Minibinder edits against a Chloroflexota DUF2283 protein

The site on the DUF2283 domain-containing protein from a Chloroflexota bacterium posed a mixed chemical problem. Its strands and loops set acidic side chains among tyrosines and aliphatic residues, so a binder had to cover nonpolar surface without stranding charges away from water.

Target: MMVRYDREADAAYVYVSGPIPDGGVAYTEDVSVRGYYERGIDYDAEDRILGYEFLNVSRGVDLSDLPHRDELATLFAERGIRVLGGVEGA

Starting 89-residue minibinder: GRLRLRVRIIDLATGELLSPDGTPISPEEARHQVVERPEERPRSLEEVAQEILRDRARSGTAEVRPFGNPNLFTARADGRLYHVRLQRQ

Folding the sequences together gives this model.
Amino acid sequence: MMVRYDREADAAYVYVSGPIPDGGVAYTEDVSVRGYYERGIDYDAEDRILGYEFLNVSRGVDLSDLPHRDELATLFAERGIRVLGGVEGA
Amino acid sequence: GRLRLRVRIIDLATGELLSPDGTPISPEEARHQVVERPEERPRSLEEVAQEILRDRARSGTAEVRPFGNPNLFTARADGRLYHVRLQRQ
Repeated sequence: MMVRYDREADAAYVYVSGPIPDGGVAYTEDVSVRGYYERGIDYDAEDRILGYEFLNVSRGVDLSDLPHRDELATLFAERGIRVLGGVEGA
Repeated sequence: GRLRLRVRIIDLATGELLSPDGTPISPEEARHQVVERPEERPRSLEEVAQEILRDRARSGTAEVRPFGNPNLFTARADGRLYHVRLQRQ
């Protein structure tokens, strides 16, 4: 699992397995519809997850209810990307 | 023919979702936003994204770069940054 972070756009893309070819994304599911937070899940034609898109990353990323949530949290911690809700109930 | 696209445009400074002409739209409107454009020759999605942003820019220019996957782009027009997603129908 690999992350590409565009600091200028404040956006991150996580590849679940590897690079995504042209036409590889069959559809995308937006799992969050909040003001400036957008999250996308990209799927292939077999309904397999290809990758995740996160916007507004400097304000923290919301990993709620995502497949691969624990792996994403580990990856983002390694990159210094803050995950929202990580201290709830503490 | 005709090129039919699902389009999502986000102004990265405000987080607003936009129509192709730059009008703010609701998340519900954005989920169903489809545009048709003439296609006299094959064009990459990057070229189409550039045309959409250029056509509404006051400067008449736009820079577009791929981001993440072949459907996603970061765009700059009139000193503003946008995130653009295009999906052929």

All structures and binding effects here were predicted by a model, and none was measured. A script made each set of edits on the template, the best design so far, and edits were carried forward only where stated. Edited positions always belong to the binder.

1. The edits were L to F at position 17 and N to A at 69, both in loops. L17 had grazed target E38; N69 had hydrogen-bonded to target Y13 and D42 and touched I20 and V25. Carrying both, the binder was predicted to attach more firmly, and it became the template. F17 grazed target S32, A69 touched only Y13, and binder L12 gained target L55. Alanine may have avoided the cost of burying an amide, but neither edit was isolated.

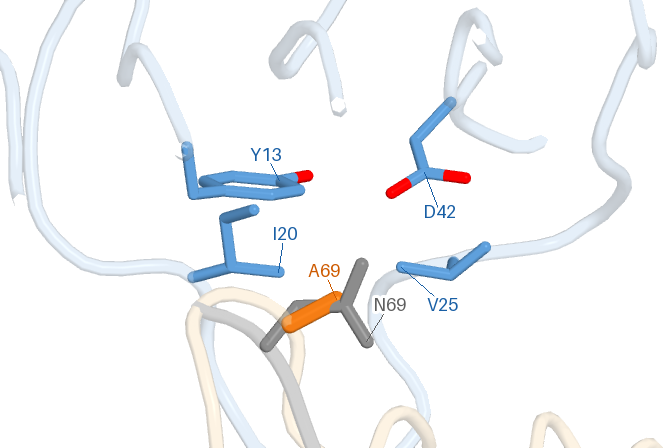
N (gray) to A (orange) at position 69, with target Y13, I20, V25 and D42 in blue. Throughout, dashed lines are the polar contacts of just the one model drawn; the text counts only contacts that most of the models share.

2. The edits were F to N at position 17 and, in strands, L to R at 72 and Q to F at 87. F17 had grazed target S32, L72 had touched Y13 and E53, and Q87 had hydrogen-bonded to the V25 backbone. Afterward the binder showed a predicted gain in affinity and became the template. N17 had no steady partner. R72 kept leucine's contacts and added salt bridges to target D42 and E53, while F87 covered target V25 through T28. Charge pairing and nonpolar burial could both have helped.

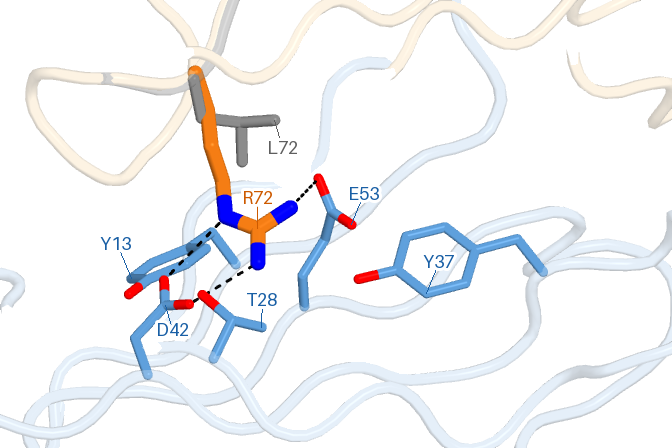
L to R at position 72, with target Y13, D42 and E53.

3. This design took F to G at loop position 67, A to Y at 69 and R to Y at strand position 85. F67 had covered target D6, A11, A12 and Y13; A69 had touched target Y13; R85 had touched target T28 and paired with D30. Computed against the template, the outcome was strongly negative for binding. No reliable complex emerged, leaving the cause open.

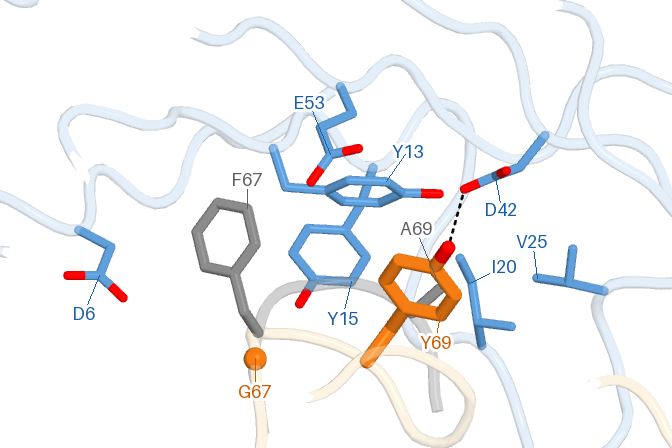
A to Y at position 69 and F to G at 67, with target D6, Y13 and I20.

4. The edits were E to L at loop position 16 and, along one strand, R to Y at 72 and R to I at 76. E16 had lacked steady contacts, R72 had paired with target D42 and E53, and R76 with target E8. The binder was predicted to attach about as firmly as the template. Y72 lay against target Y13, D42 and E53, hydrogen-bonding to T28 and D42, while I76 only brushed target E8. Those hydrogen bonds perhaps offset the lost charge pairs.

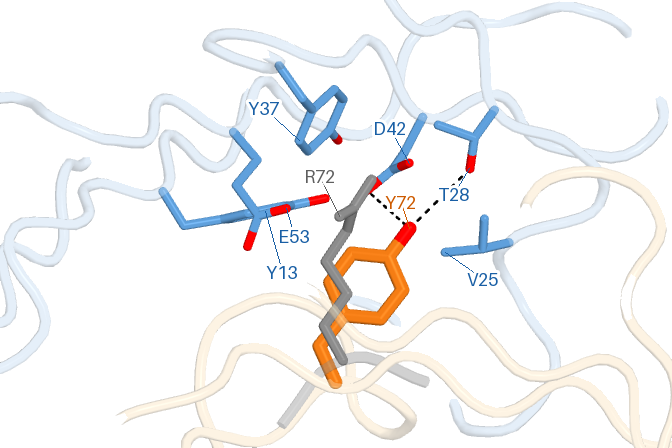
R to Y at position 72, with target Y13, T28, D42 and E53.

5. The edits were E to D at position 16, F to L at 67 and F to Y at 87. E16 had been free, while the phenylalanines had covered the target's A11–Y13 and V25–T28 stretches. Modelled affinity fell far below the template's. L67 touched only target A11 and E53; Y87 lost target V25 but hydrogen-bonded to T28. Poorer coverage of either patch was a plausible cause.

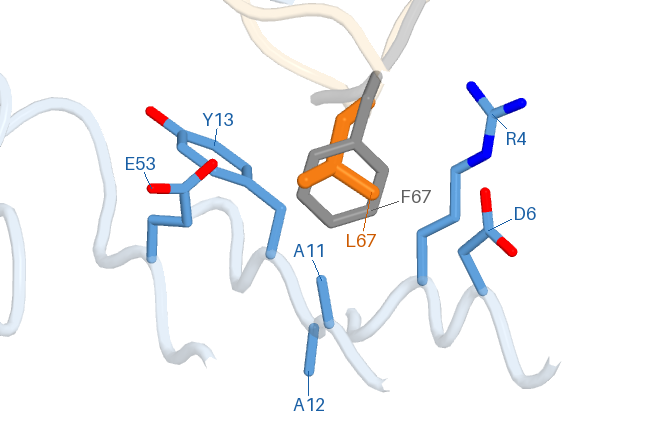
F to L at position 67, with target A11, A12, Y13 and E53.

6. This design took P to S at loop position 70 and F to T at 87. P70 had rested on target I20 and D22, and F87 on target V25–T28. The computed outcome was strongly negative for binding. S70 traded target I20 for a hydrogen bond to the G23 backbone, and T87 merely grazed target A26. Both small polar residues probably buried too little surface.

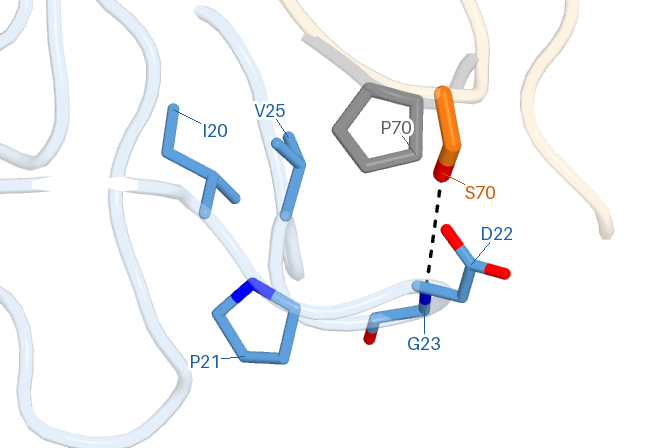
P to S at position 70, with target I20, D22 and G23.

7. The edits were F to L at position 67 and A to N at 69, where both old residues had touched target Y13. Carrying them, the binder was predicted to attach much less firmly. L67 made only glancing contacts. N69 regained its hydrogen bonds to target Y13 and D42, but binder F87 lost target A26–T28, suggesting that the loop edits disturbed both aromatic patches.

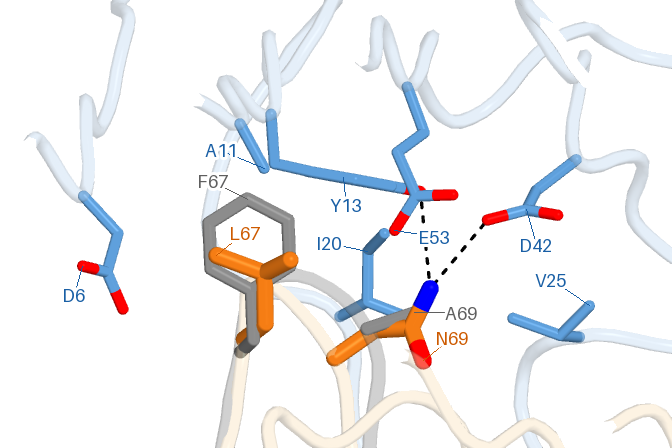
F to L at position 67 and A to N at 69, with target A11, Y13 and D42.

8. The edits were G to V at position 1, R to G at 58 and F to Q at 87. The first two, in loops, had lacked steady contacts; F87 had spanned target V25–T28. The binder showed a predicted loss in affinity. Q87 offered only a hydrogen bond to the target V25 backbone. Lost ring packing was the likeliest cause, since V1 and G58 remained off the interface.

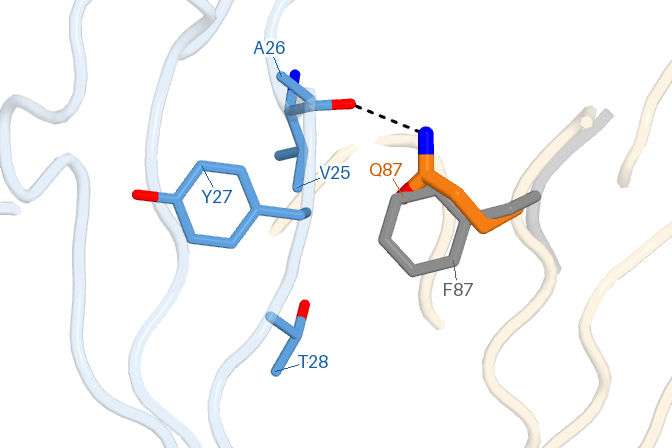
F to Q at position 87, with target V25, A26, Y27 and T28.

9. This design combined F to L at position 67 with F to Q at 87, replacing the rings over target A11–Y13 and V25–T28. Computed against the template, the outcome was strongly negative. L67 touched target A11 and E53, with a backbone hydrogen bond to R4, and Q87 again bonded to target V25. The larger drop than in design 8 pointed to a separate contribution from F67.

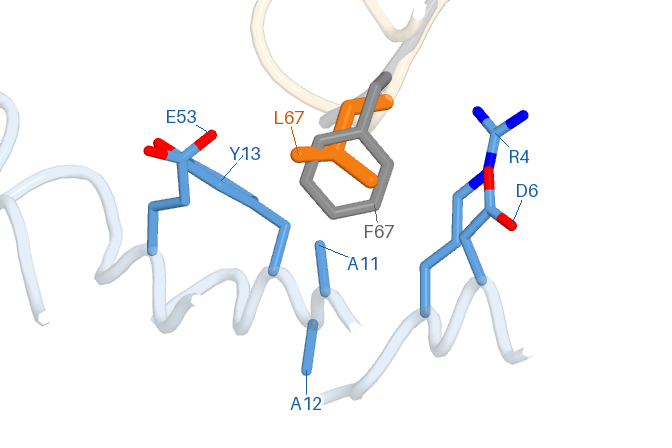
F to L at position 67, with target R4, A11, Y13 and E53.

10. The edits were L to M at loop position 12 and L to I at strand position 81. L12 had touched target A9 and L55, and L81 target E8. The binder was expected to attach less firmly. M12 kept only target L55, I81 touched target E8 and A9, and binder R65 lost its salt bridge to E8. Even conservative changes in shape apparently unsettled neighboring contacts.

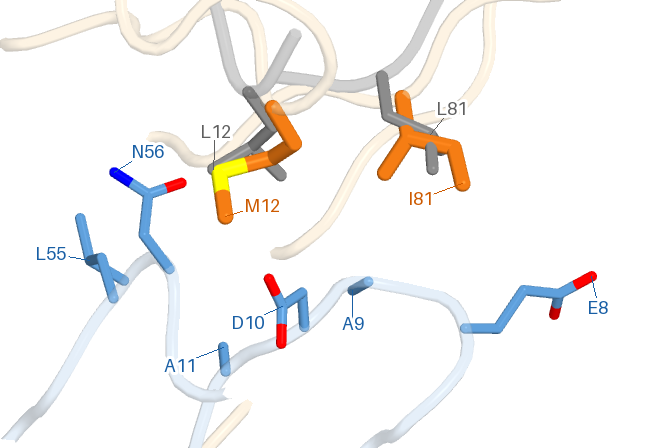
L to M at position 12 and L to I at 81, with target E8, A9 and L55.

11. The edits were L to P at position 12 and P to E at 70. L12 had met target A9 and L55, and P70 target I20 and D22. Afterward, predicted affinity fell below the template's. The binder shifted, P12 only skimmed target R59, and E70 hydrogen-bonded to the target G23 backbone while lying near D22. Charge repulsion and lost packing were both plausible costs.

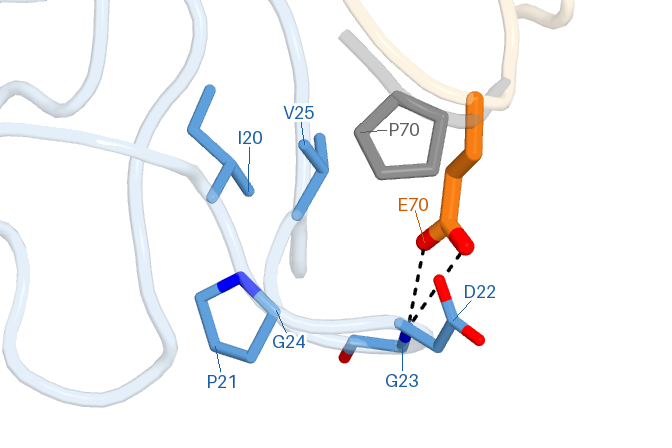
P to E at position 70, with target I20, D22 and G23.

12. This design took L to F at position 12, R to M at 72 and F to M at 87. The old residues' target partners had included A9 and L55, D42 and E53, and V25–T28, respectively. The computed outcome was roughly flat for binding. F12 added target A11, M72 made only light contacts, and M87 kept target V25 and A26. Gains elsewhere, including a backbone hydrogen bond between binder G15 and target Y37, may have balanced the losses.

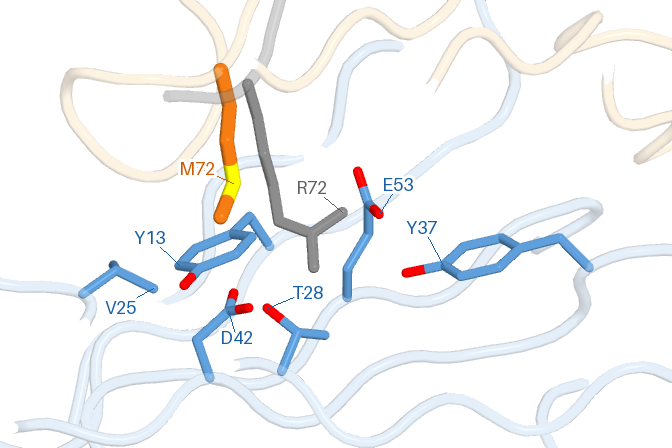
R to M at position 72, with target Y13, V25, D42 and E53.

13. The edits were G to A at loop position 68 and F to Y at 87. G68 had made a backbone hydrogen bond to target Y15; F87 had covered target V25–T28. The binder was predicted to attach much less firmly. A68 kept that bond and touched target Y13, while Y87 rested only on target Y27 and hydrogen-bonded to T28. Reduced ring packing, or strain in a loop suited to glycine, could have been responsible.

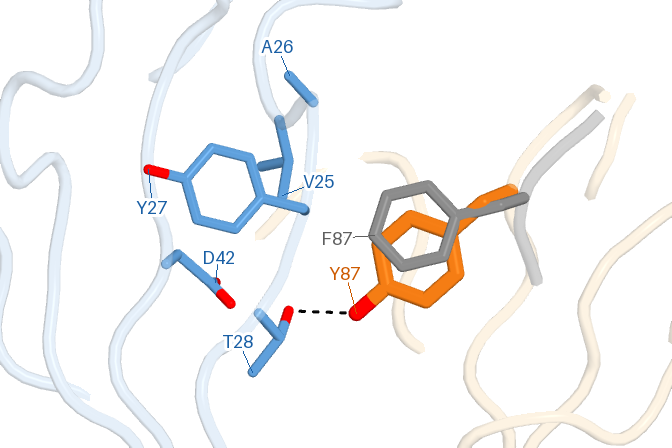
F to Y at position 87, with target V25, Y27 and T28.

14. The edits were L to I at position 12 and N to S at loop position 71. L12 had touched target A9 and L55, and N71 had brushed target V25. The binder showed a large predicted loss in affinity. S71 still brushed V25, I12 lost target L55, and binder H83 lost its hydrogen bond and packing with target E53. These changes did not fully explain so large a drop.

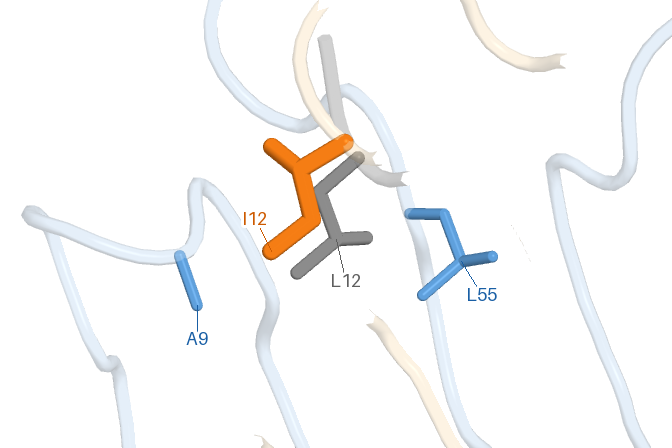
L to I at position 12, with target A9 and L55.

15. This design took L to A at position 81 and F to Q at 87, previously against target E8 and V25–T28, respectively. The computed outcome was negative for binding. A81 had no steady partner, Q87 bonded to the target V25 backbone, and binder R76 lost its salt bridge to target E8. Given design 8, removing the ring may have been sufficient.

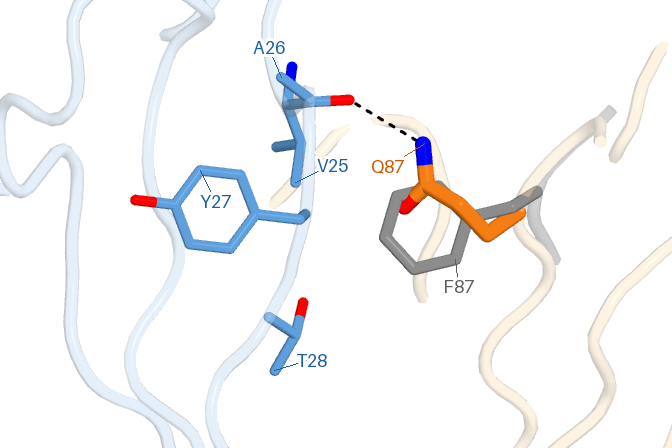
F to Q at position 87, with target V25 through T28.

16. The edits were R to H at strand position 8, L to F at 12 and F to N at 67. R8 had paired with target D30, L12 had touched target A9 and L55, and F67 had covered target D6 and A11–Y13. The binder was predicted to attach far less firmly. H8 hydrogen-bonded to target D30, F12 met target A9 and D10, and N67 scarcely reached the surface. Since design 12 had tolerated F12, suspicion fell on the lost ring or salt bridge.

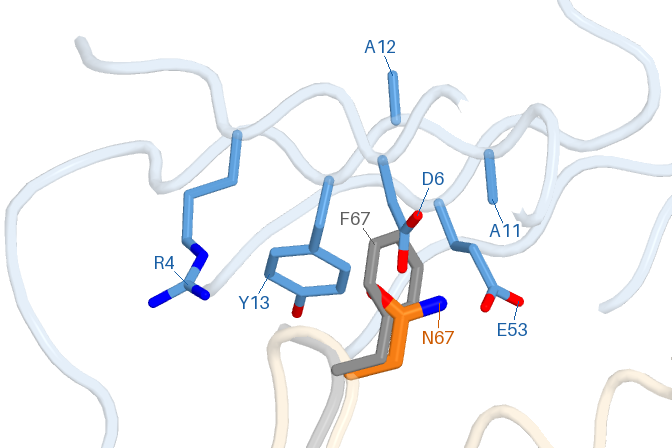
F to N at position 67, with target A11, Y13 and E53.

17. The edits were L to Y at position 12, E to Y at 16 and F to Y at 67. L12 had touched target A9 and L55, E16 nothing steadily, and F67 target D6 and A11–Y13. Modelled affinity dropped sharply. Y12 added target A11, Y16 reached target Y36, and Y67 lost target D6 but hydrogen-bonded to the A12 and Y13 backbone. The added contacts did not explain the loss, though burying hydroxyls may have been costly.

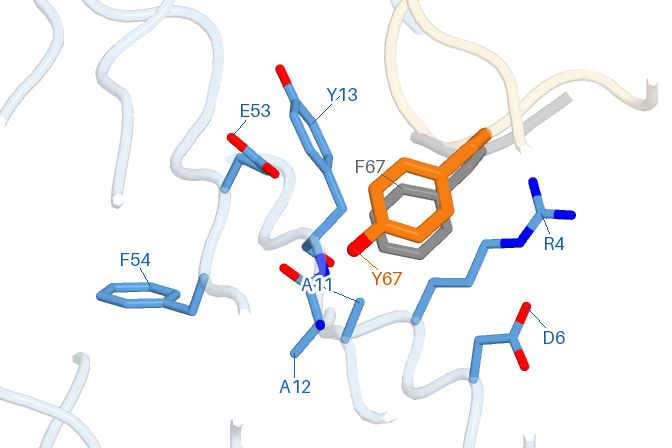
F to Y at position 67, with target D6, A11, A12 and Y13.

18. This design took A to H at position 69 and T to Q at strand position 74. A69 had touched target Y13, and T74 had skimmed target D6 and A9. The computed outcome was strongly negative. H69 added target I20, V25 and a hydrogen bond to D42, and Q74 rested on target A9. Binder P70 lost target I20 and binder F87 lost target A26 and Y27, suggesting that histidine crowded its neighbors.

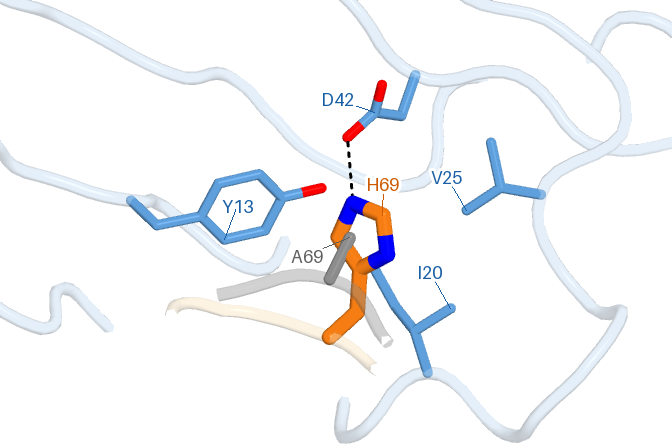
A to H at position 69, with target Y13, I20, V25 and D42.

19. The edits were F to K at position 67, L to I at 81 and F to K at 87. The old residues had lain on target A11–Y13, E8 and V25–T28, respectively. The binder was predicted to attach much less firmly. Its placement was too uncertain to assign contacts, but lysines probably suited the two largely nonpolar patches poorly, despite the nearby acids.

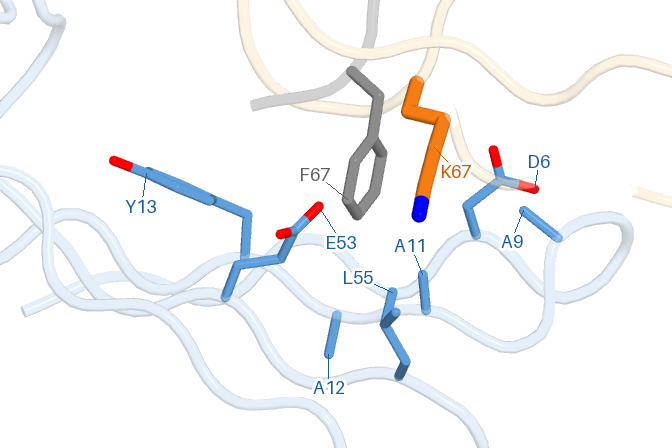
F to K at position 67, with target D6, A11, Y13 and E53.

Design 2 was the best overall in predicted binding. Relative to the start, it carried L to N at position 17, N to A at 69, L to R at 72 and Q to F at 87.

Final binder: GRLRLRVRIIDLATGENLSPDGTPISPEEARHQVVERPEERPRSLEEVAQEILRDRARSGTAEVRPFGAPNRFTARADGRLYHVRLFRQ

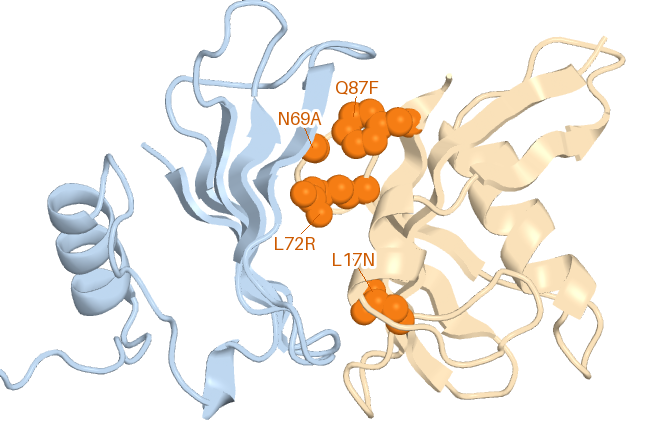
The final complex, with the target pale blue, the binder pale orange and side chains that differ from the start as orange spheres.

The predictions favored two nonpolar anchors: binder F67 over target D6 and A11–Y13, and binder F87 along target V25–T28. Every design replacing F67 fared far worse, although each carried other edits. At position 87, methionine was tolerated in one combination, whereas polar replacements always accompanied losses. The favored loop beside F67 was compact, with G68, A69 and P70, and leucines at 12 and 81 supplied further packing.

Around the anchors, the favored binder met the target's acids with arginines at 8, 65, 72, 76 and 85 and histidine at 83, though designs lacking the charge at 72, or at both 72 and 76, held level. The predictions argued against acid near target D22, bulk at binder position 69, and trading the anchors' nonpolar packing for extra hydrogen bonds.